Substitutions in a nanobody against a YybH family protein

The target is a YybH family protein from Actinomycetes, possibly a single domain of it.

Target sequence: MSGVTDPATLPGVFADAFNSGDPAAVERLFEPGAVFVTEPGHLVSGAGRRQATGDFLRLGVPIAITLRHSYVSDDIALLIGDFVIAGTGPGGDPVHIEGTATDVARRGADGCWRYVIDNPPGTDR

Starting nanobody, numbered sequentially along the chain: DVQLQASGGGSVQAGGSLRLSCVASQNLSIFWSVGWYRQVPGSQRERVALISGDDTDYAGSVEGRFTISRDNAKNSIYLQMNNLKPEDSAVYYCRAYLGRSYWGQGTQVTVSS

Computed backbone of the complex, before any changes:
């Protein structure tokens, strides 16, 4: 599989992978040591991050992401994206969440960009 | 529309135990985190305990005495509070986070000397 060579495309590739429901496709877009901010001031990593992402994927609630800004310095990118998570959750419960994520990606030695910080809370307190 | 219903508060002597319960109207697995906060009048709410995936986190003041757990089949989260101290007296709120906070109504815990 080709990697992401333009960091500005990473949010779209992530949304496609997430919406496909394939955990392996999603995980390839993260560095092994990447963190996920689960609420303002708290994060998970490693197996905990993979579990949280996997649980959400299995619920089948889709995400749409529109890149607002991409700021790149060398091998580091700050990606600011507007997301909407909307659909029908387990048991038919409606879900509609939106926000602005402030994510960080890094270009690896293979030239591929991967998330290192996934921060959907953005600047929330 | 997410609704959280907390219960289990009450009065207890120092050294006692209480168990708080919170029932969610939606599957707990959709939330990035779920947990318990507490508030003393005149102060900001402070985090007591949370669950994110399989990770748990506790405020230092309650670690070793409180245990958070969840039962996804019942859409419920629990806080087992042991060896309670007067300083634990507060209104306790359950909370779920998914892009924003969803709060339950508070349940009062009062610990007497």
């Amino acid at each position: 599989m080709s990697g992401v060579t333009d960091p500005a495309t990473l949010p779209g590739v992530f949304a496609d992978a997430f919406n496909s429901g394939d955990p392996a496709a999603v995980e390839r877009l993260f560095e092994p040591g990447a963190v996920f901010v689960t609420e303002p001031g708290h994060l998970v990593s490693g197996a905990g991050r993979r579990q949280a992402t996997g649980d959400f994927l299995r619920l089948g609630v889709p995400i749409a992401i529109t890149l607002r800004h991409s700021y790149v310095s060398d091998d580091i990118a700050l990606l600011i994206g507007d997301f909407v998570i909307a659909g029908t959750g387990p048991g038919g419960d409606p879900v509609h969440i939106e926000g602005t994520a402030t994510d960080v990606a890094r270009r690896g030695a293979d030239g591929c960009w991967r998330y290192v910080i996934d921060n959907p809370p953005g600047t929330d307190r | 529309d997410v609704q959280l219903q907390a219960s289990g508060g009450g009065s207890v002597q120092a050294g006692g135990s209480l168990r708080l319960s919170c029932v969610a109207s939606q599957n707990l697995s959709i939330f990035w985190s779920v947990g318990w906060y507490r508030q003393v009048p005149g102060s900001q709410r402070e985090r007591v305990a949370l669950i994110s995936g399989d990770d748990t986190d506790y405020a230092g003041s309650v670690e070793g005495r409180f245990t958070i757990s969840r039962d996804n089949a019942k859409n419920s989260i629990y806080l087992q509070m042991n060896n309670l101290k007067p300083e634990d007296s507060a209104v306790y709120y359950c909370r779920a986070y998914l892009g924003r906070s969803y709060w339950g109504q508070g349940t009062q815990v009062t610990v007497s000397s």

All structures and binding effects here are predictions from modelled interfaces, not measurements.

The first step is Leu50His/Tyr97Asn. The nanobody's Leu50, in CDR2, rests on target His42, while its Tyr97, in CDR3, lies across Thr38, Glu39, Pro40 and Pro121 and hydrogen-bonds to Asp124. The predicted effect is strongly negative, and the starting design remains the parent. No reliable binding mode emerges. Asparagine is probably too small to replace the ring, though His50 may share the blame.

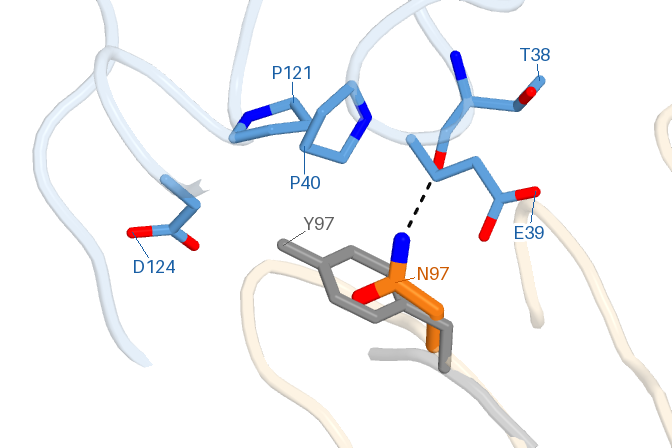
Tyr97Asn near target Glu39, Pro40, Pro121 and Asp124, with the old side chain gray, the new one orange and target residues blue. In every panel, a dashed line is a polar contact in that particular model; the description keeps to bonds found in a majority of the models.

Ser33Ala/Asp54Lys/Tyr97Arg changes the same tyrosine, along with Ser33 in CDR1, which hydrogen-bonds to target Glu39, and Asp54 in CDR2, which grazes target Gln51. The variant underperforms in silico and is dropped. Its placement is uncertain, but alanine cannot make the serine's bond, and arginine may fit poorly against the target's prolines.

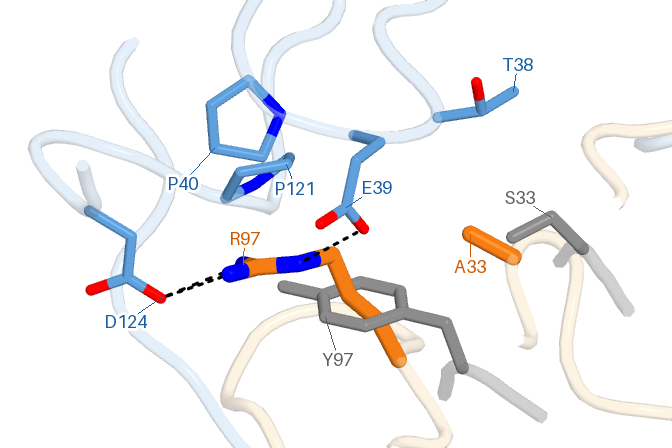
Tyr97Arg and Ser33Ala with target Thr38, Glu39, Pro40, Pro121 and Asp124.

Gly99Arg/Tyr102Asp alters CDR3, where Gly99 brushes target Ile97 and Asp124, and Tyr102 leans on that isoleucine. The pair is predicted to destabilize the complex severely and is discarded. The model settles on no clear arrangement. Arginine may crowd the loop, and aspartate is a poor partner for a hydrophobic side chain.

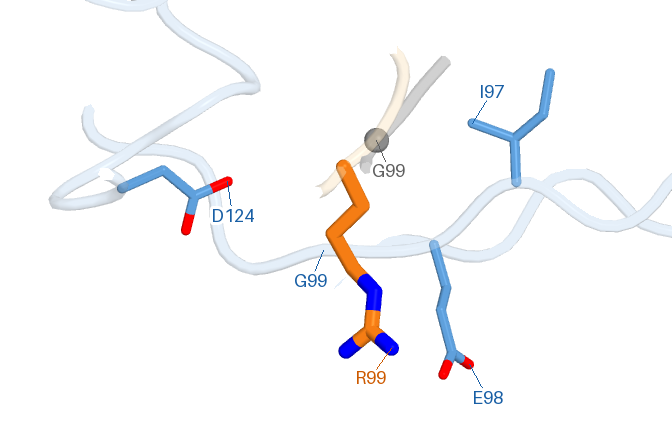
Gly99Arg beside target Ile97, Glu98 and Asp124.

Ile30Leu/Phe31Val lies in CDR1. Ile30 touches target Leu59, and Phe31 has no lasting contact. This design outperforms the parent in silico and replaces it. Leu30 now meets target Asp93, which also gains a hydrogen bond from the nanobody's Asn27, and Trp32 moves from target Phe36 and Phe83 to the helix residues Ala52 and Asp55. Val31 makes no steady contact, so the benefit may come from the loop resettling.

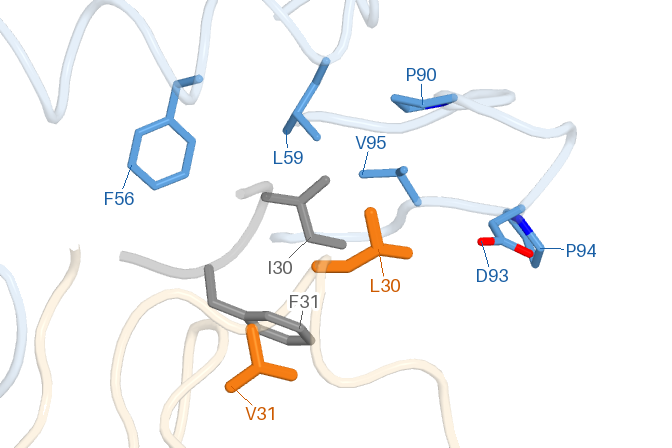
Ile30Leu and Phe31Val near target Phe56, Leu59 and Asp93.

In Leu30Arg/Leu50Phe/Ser52Gly, Leu30 starts against target Asp93, Leu50 against Glu39 and His42, and Ser52 in CDR2 is hydrogen-bonded to Thr38. The predicted effect is sharply negative, so the parent stands. Glycine cannot keep the side-chain bond and phenylalanine adds bulk, but without a trustworthy structure the cause stays open.

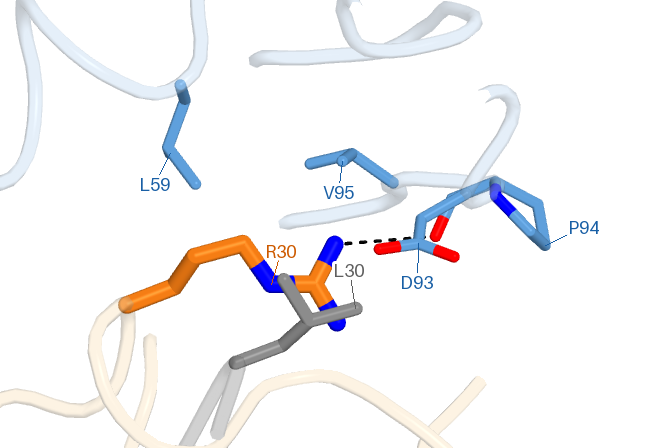
Leu30Arg with target Leu59, Asp93, Pro94 and Val95.

Val34Met/Ser52Tyr/Arg100Lys again replaces the serine bonded to target Thr38. Val34 in CDR1 has no steady contact, and Arg100 in CDR3 only skims target Asp124. The combination is predicted to stabilize the complex greatly and becomes the parent. Tyr52 reaches target Phe36, Thr38 and Ala52. Nearby, Leu30 and Val31 settle on the target helix at Asp55, with Val31 also meeting Phe56, while Trp32 loses Thr38 and Ala52. Met34 and Lys100 hold no steady contacts, so the ring is the likeliest contributor, though it is not tested alone.

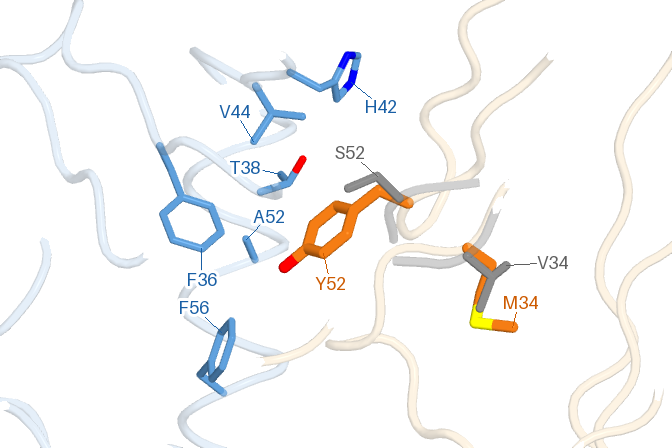
Ser52Tyr and Val34Met with target Phe36, Thr38, Ala52 and Phe56.

Ser33His/Asp55Phe replaces two hydrogen-bonding residues. Ser33 bonds to target Glu39, and the nanobody's Asp55, in CDR2, bonds to target His42 and touches Val44. The variant underperforms badly in silico and is set aside. No dependable complex is modelled, perhaps because both rings are too bulky for these sites.

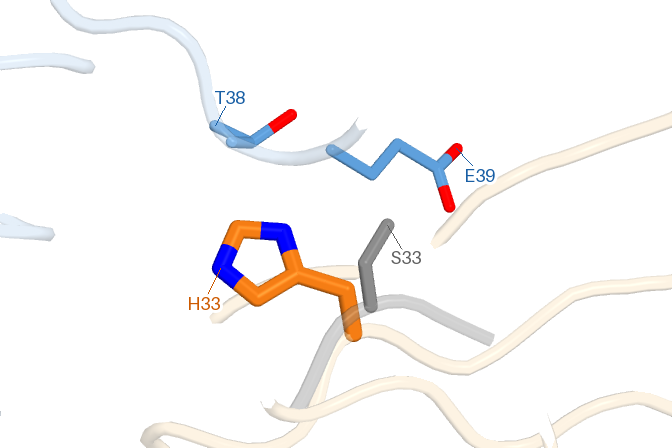
Ser33His beside target Thr38 and Glu39.

Ser33Pro/Tyr52Met acts on the serine at target Glu39 and the tyrosine spanning Phe36, Thr38 and Ala52. Here the predicted effect is strongly negative, and the parent is kept. Pro33 touches Thr38 and Glu39 without a hydrogen bond, and Met52 retains only Thr38. Both the hydroxyl and the ring's reach are probably missed.

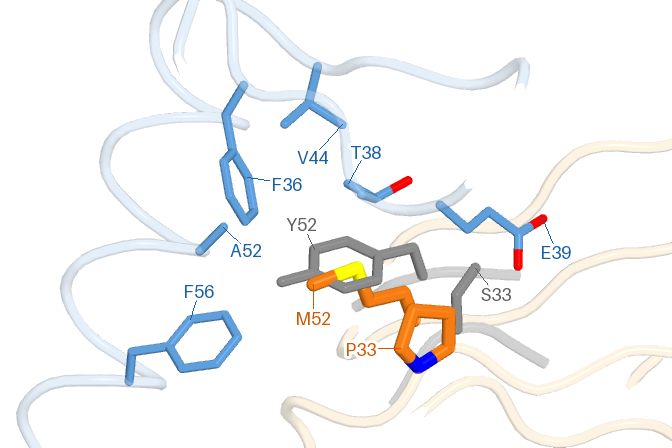
Tyr52Met and Ser33Pro near target Phe36, Thr38, Glu39 and Ala52.

Tyr52Glu/Leu98Ile changes that tyrosine together with CDR3's Leu98, which sits against target Phe56 and Ile97. A large destabilization of the complex is predicted, and neither is kept. Glu52 hydrogen-bonds to target Thr38 and His42 but brings its negative charge close to Glu39. The nanobody shifts, Ile98 loses Phe56, and Leu30 and Val31 give up their contacts at target Asp55 and Phe56. The new bonds apparently cannot offset the repulsion and lost packing.

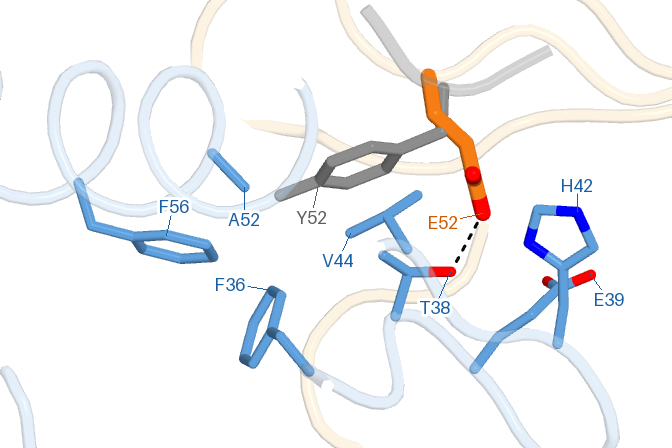
Tyr52Glu with target Thr38, Glu39, His42 and Ala52.

Leu28Ile/Leu30Arg returns to CDR1, where Leu28 has no steady contact and Leu30 rests on target Asp55. The predicted effect is positive, and this becomes the parent. Arg30 keeps the contact and adds a salt bridge to that aspartate, the probable source of the gain, since Ile28 stays clear of the target. Framework Arg47 also gains a hydrogen bond to the backbone of target Pro40. Leu30Arg was part of an earlier losing step, but with different companions and before position 30 faced this acid.

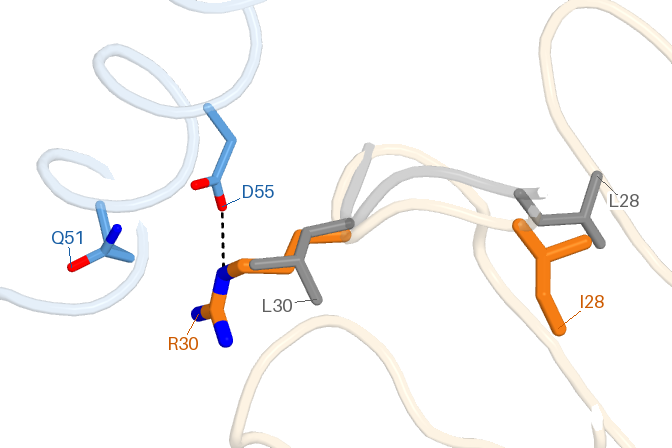
Leu30Arg and Leu28Ile with target Gln51 and Asp55.

Ser33Arg/Leu50Ile/Leu98Ile affects the residues touching target Glu39, His42 and the Phe56–Ile97 patch, respectively. It underperforms the parent by a wide margin in silico and is dropped. Arg33 reaches Glu39 but forms neither a hydrogen bond nor a salt bridge, and Arg47 loses its own bridge to Glu39 and its backbone bonds to Pro40 and Gly41. Ile50 leaves His42, and Ile98 again misses Phe56, suggesting that leucine's shape matters at both sites.

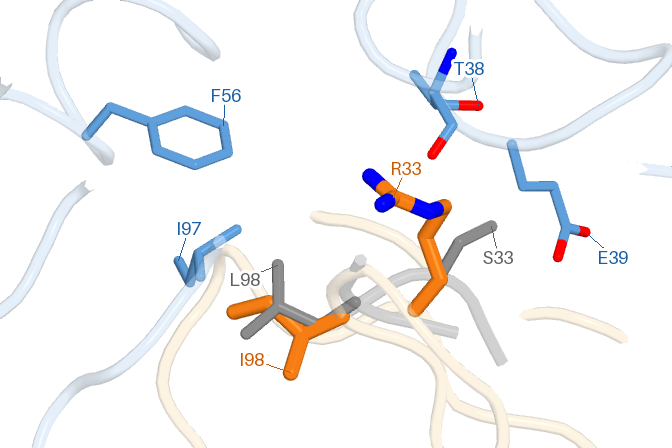
Ser33Arg and Leu98Ile near target Thr38, Glu39, Phe56 and Ile97.

Asp55His/Gly99Ser replaces the nanobody aspartate at target His42 and Val44, and the glycine that skirts target Ile97, Glu98 and Asp124. The predicted effect is negative, leaving the parent in place. Both new residues keep the old contacts, and although Arg47 loses its bond to Pro40, the contacts do not clearly explain the result.

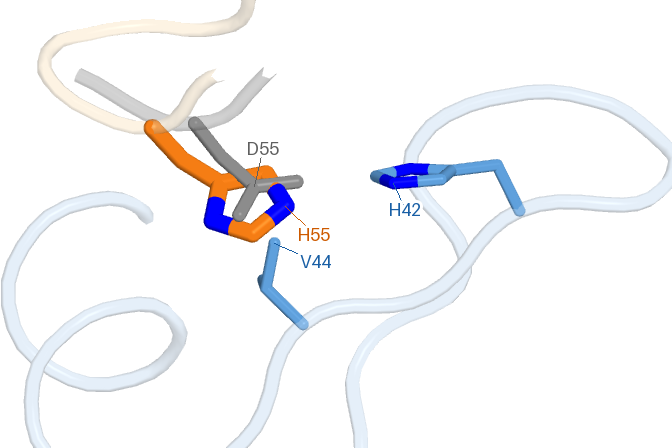
The nanobody's Asp55His beside target His42 and Val44.

Leu50Tyr/Arg95Gln changes the leucine on target His42 and the CDR3 arginine that forms a salt bridge with Glu39. The pair is predicted to destabilize the complex and is not retained. Tyr50 adds a hydrogen bond to Thr38, but Gln95 offers Glu39 only a neutral hydrogen bond, and the nanobody's Asp55 loses its bond to His42. The missing charge pair may outweigh the additions.

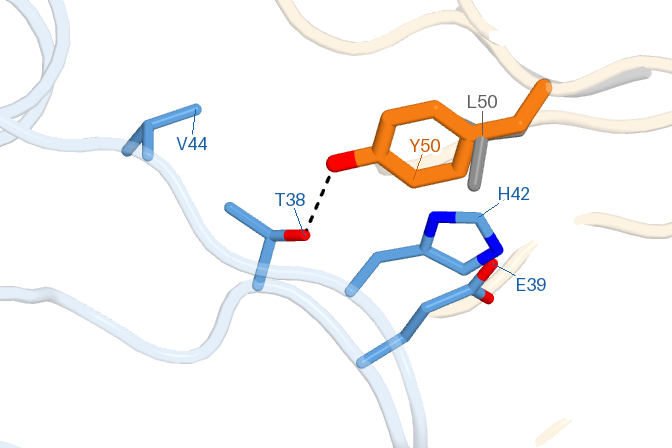
Leu50Tyr with target Thr38, Glu39, His42 and Val44.

Leu50Arg/Leu98Gly removes the leucines lying on target His42 and on Phe56 and Ile97. In silico it underperforms, and the parent holds. Arg50 forms a salt bridge with Glu39, but Arg47 loses its bridge and backbone bonds, so one arginine seems merely to displace another. Gly98 gives up nearly all the hydrophobic contact.

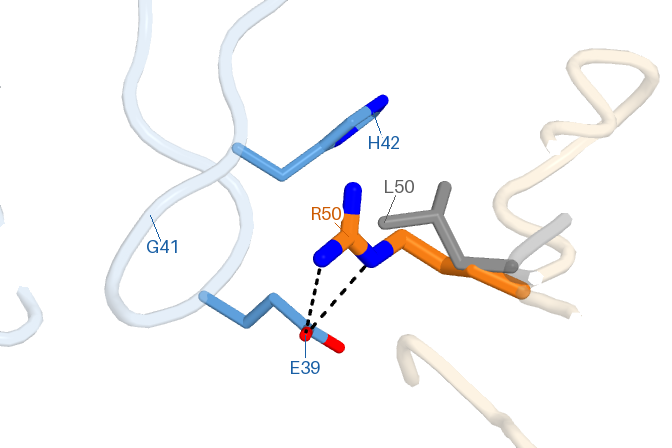
Leu50Arg near target Glu39, Gly41 and His42.

In Arg30Ile/Val31Ile/Tyr52Ser, Arg30 starts paired with target Asp55, Val31 lies on Asp55, Phe56 and Leu59, and Tyr52 now touches Thr38 and Ala52. The predicted effect is negative, and the variant is dropped. Ile31 keeps the valine's partners, so the likelier costs are the lost salt bridge and the serine's failure to reach Ala52.

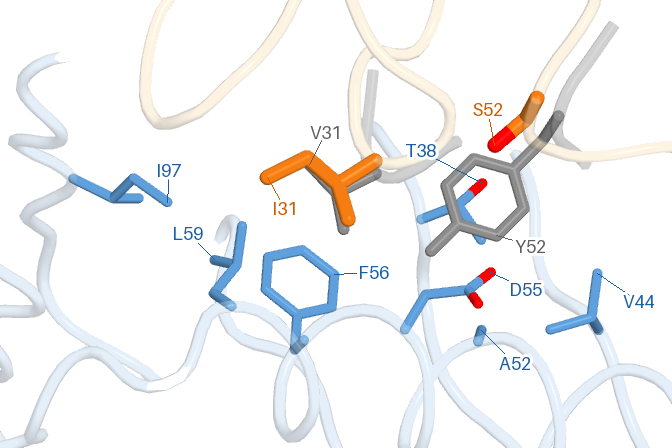
Val31Ile and Tyr52Ser with target Thr38, Ala52, Asp55, Phe56 and Leu59.

Val31Leu/Tyr52Ser changes the same valine on the target helix and tyrosine at Thr38, leaving Arg30 intact. It is predicted to destabilize the complex, so the parent stays. Leu31 keeps the helix contacts, while Ser52 scarcely reaches Thr38. This again points to the ring, though a larger residue at 31 could also cost something.

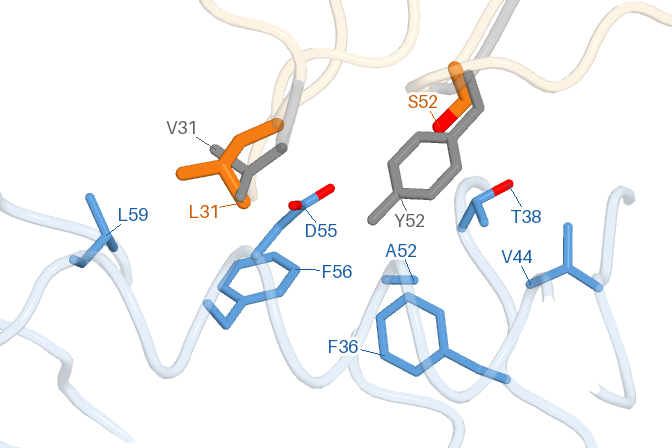
Val31Leu and Tyr52Ser near target Thr38, Ala52, Asp55 and Phe56.

Arg30Ile/Tyr52Ser/Leu98Asn alters the contacts with target Asp55, with Thr38 and Ala52, and with Phe56 and Ile97. The variant underperforms heavily in silico and is discarded. The salt bridge and the Ala52 contact disappear, and Asn98 only brushes target His96 and Ile97. The drop exceeds that of Arg30Ile/Val31Ile/Tyr52Ser, suggesting that Leu98's hydrophobic packing matters.

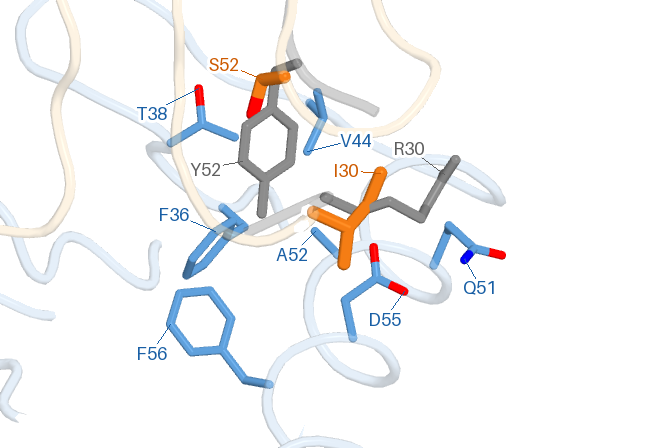
Tyr52Ser and Arg30Ile with target Thr38, Ala52, Asp55 and Phe56.

The best design is the parent produced by Leu28Ile/Leu30Arg. It carries Leu28Ile/Ile30Arg/Phe31Val/Val34Met/Ser52Tyr/Arg100Lys relative to the start, which it far outperforms in silico, and its interface is modelled with confidence.

Its sequence: DVQLQASGGGSVQAGGSLRLSCVASQNISRVWSMGWYRQVPGSQRERVALIYGDDTDYAGSVEGRFTISRDNAKNSIYLQMNNLKPEDSAVYYCRAYLGKSYWGQGTQVTVSS

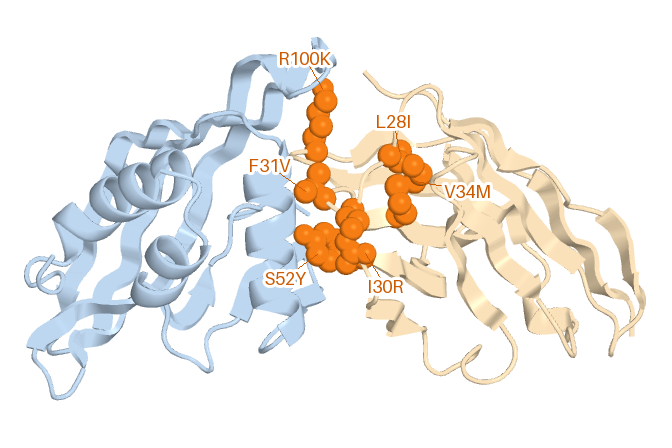
The whole final complex, with the target pale blue, the nanobody pale orange and side chains that differ from the start as orange spheres.

The predictions favor a binder that surrounds target Glu39 with a small hydrogen-bonding residue at 33 and arginines at 47 and 95. They also favor tyrosine at 97 over target Pro40 and Pro121, and leucine at 50 with aspartate at 55 against target His42. Along the target helix, they favor tyrosine at 52 reaching from Thr38 to Ala52, arginine at 30 opposite Asp55, and valine at 31 with leucine at 98 around Phe56. They disfavor an acid near Glu39, extra arginines crowding it, loss of either tyrosine ring, and replacement of Leu50 or Leu98, even by isoleucine. Because every step combines substitutions, each single-position preference remains an inference.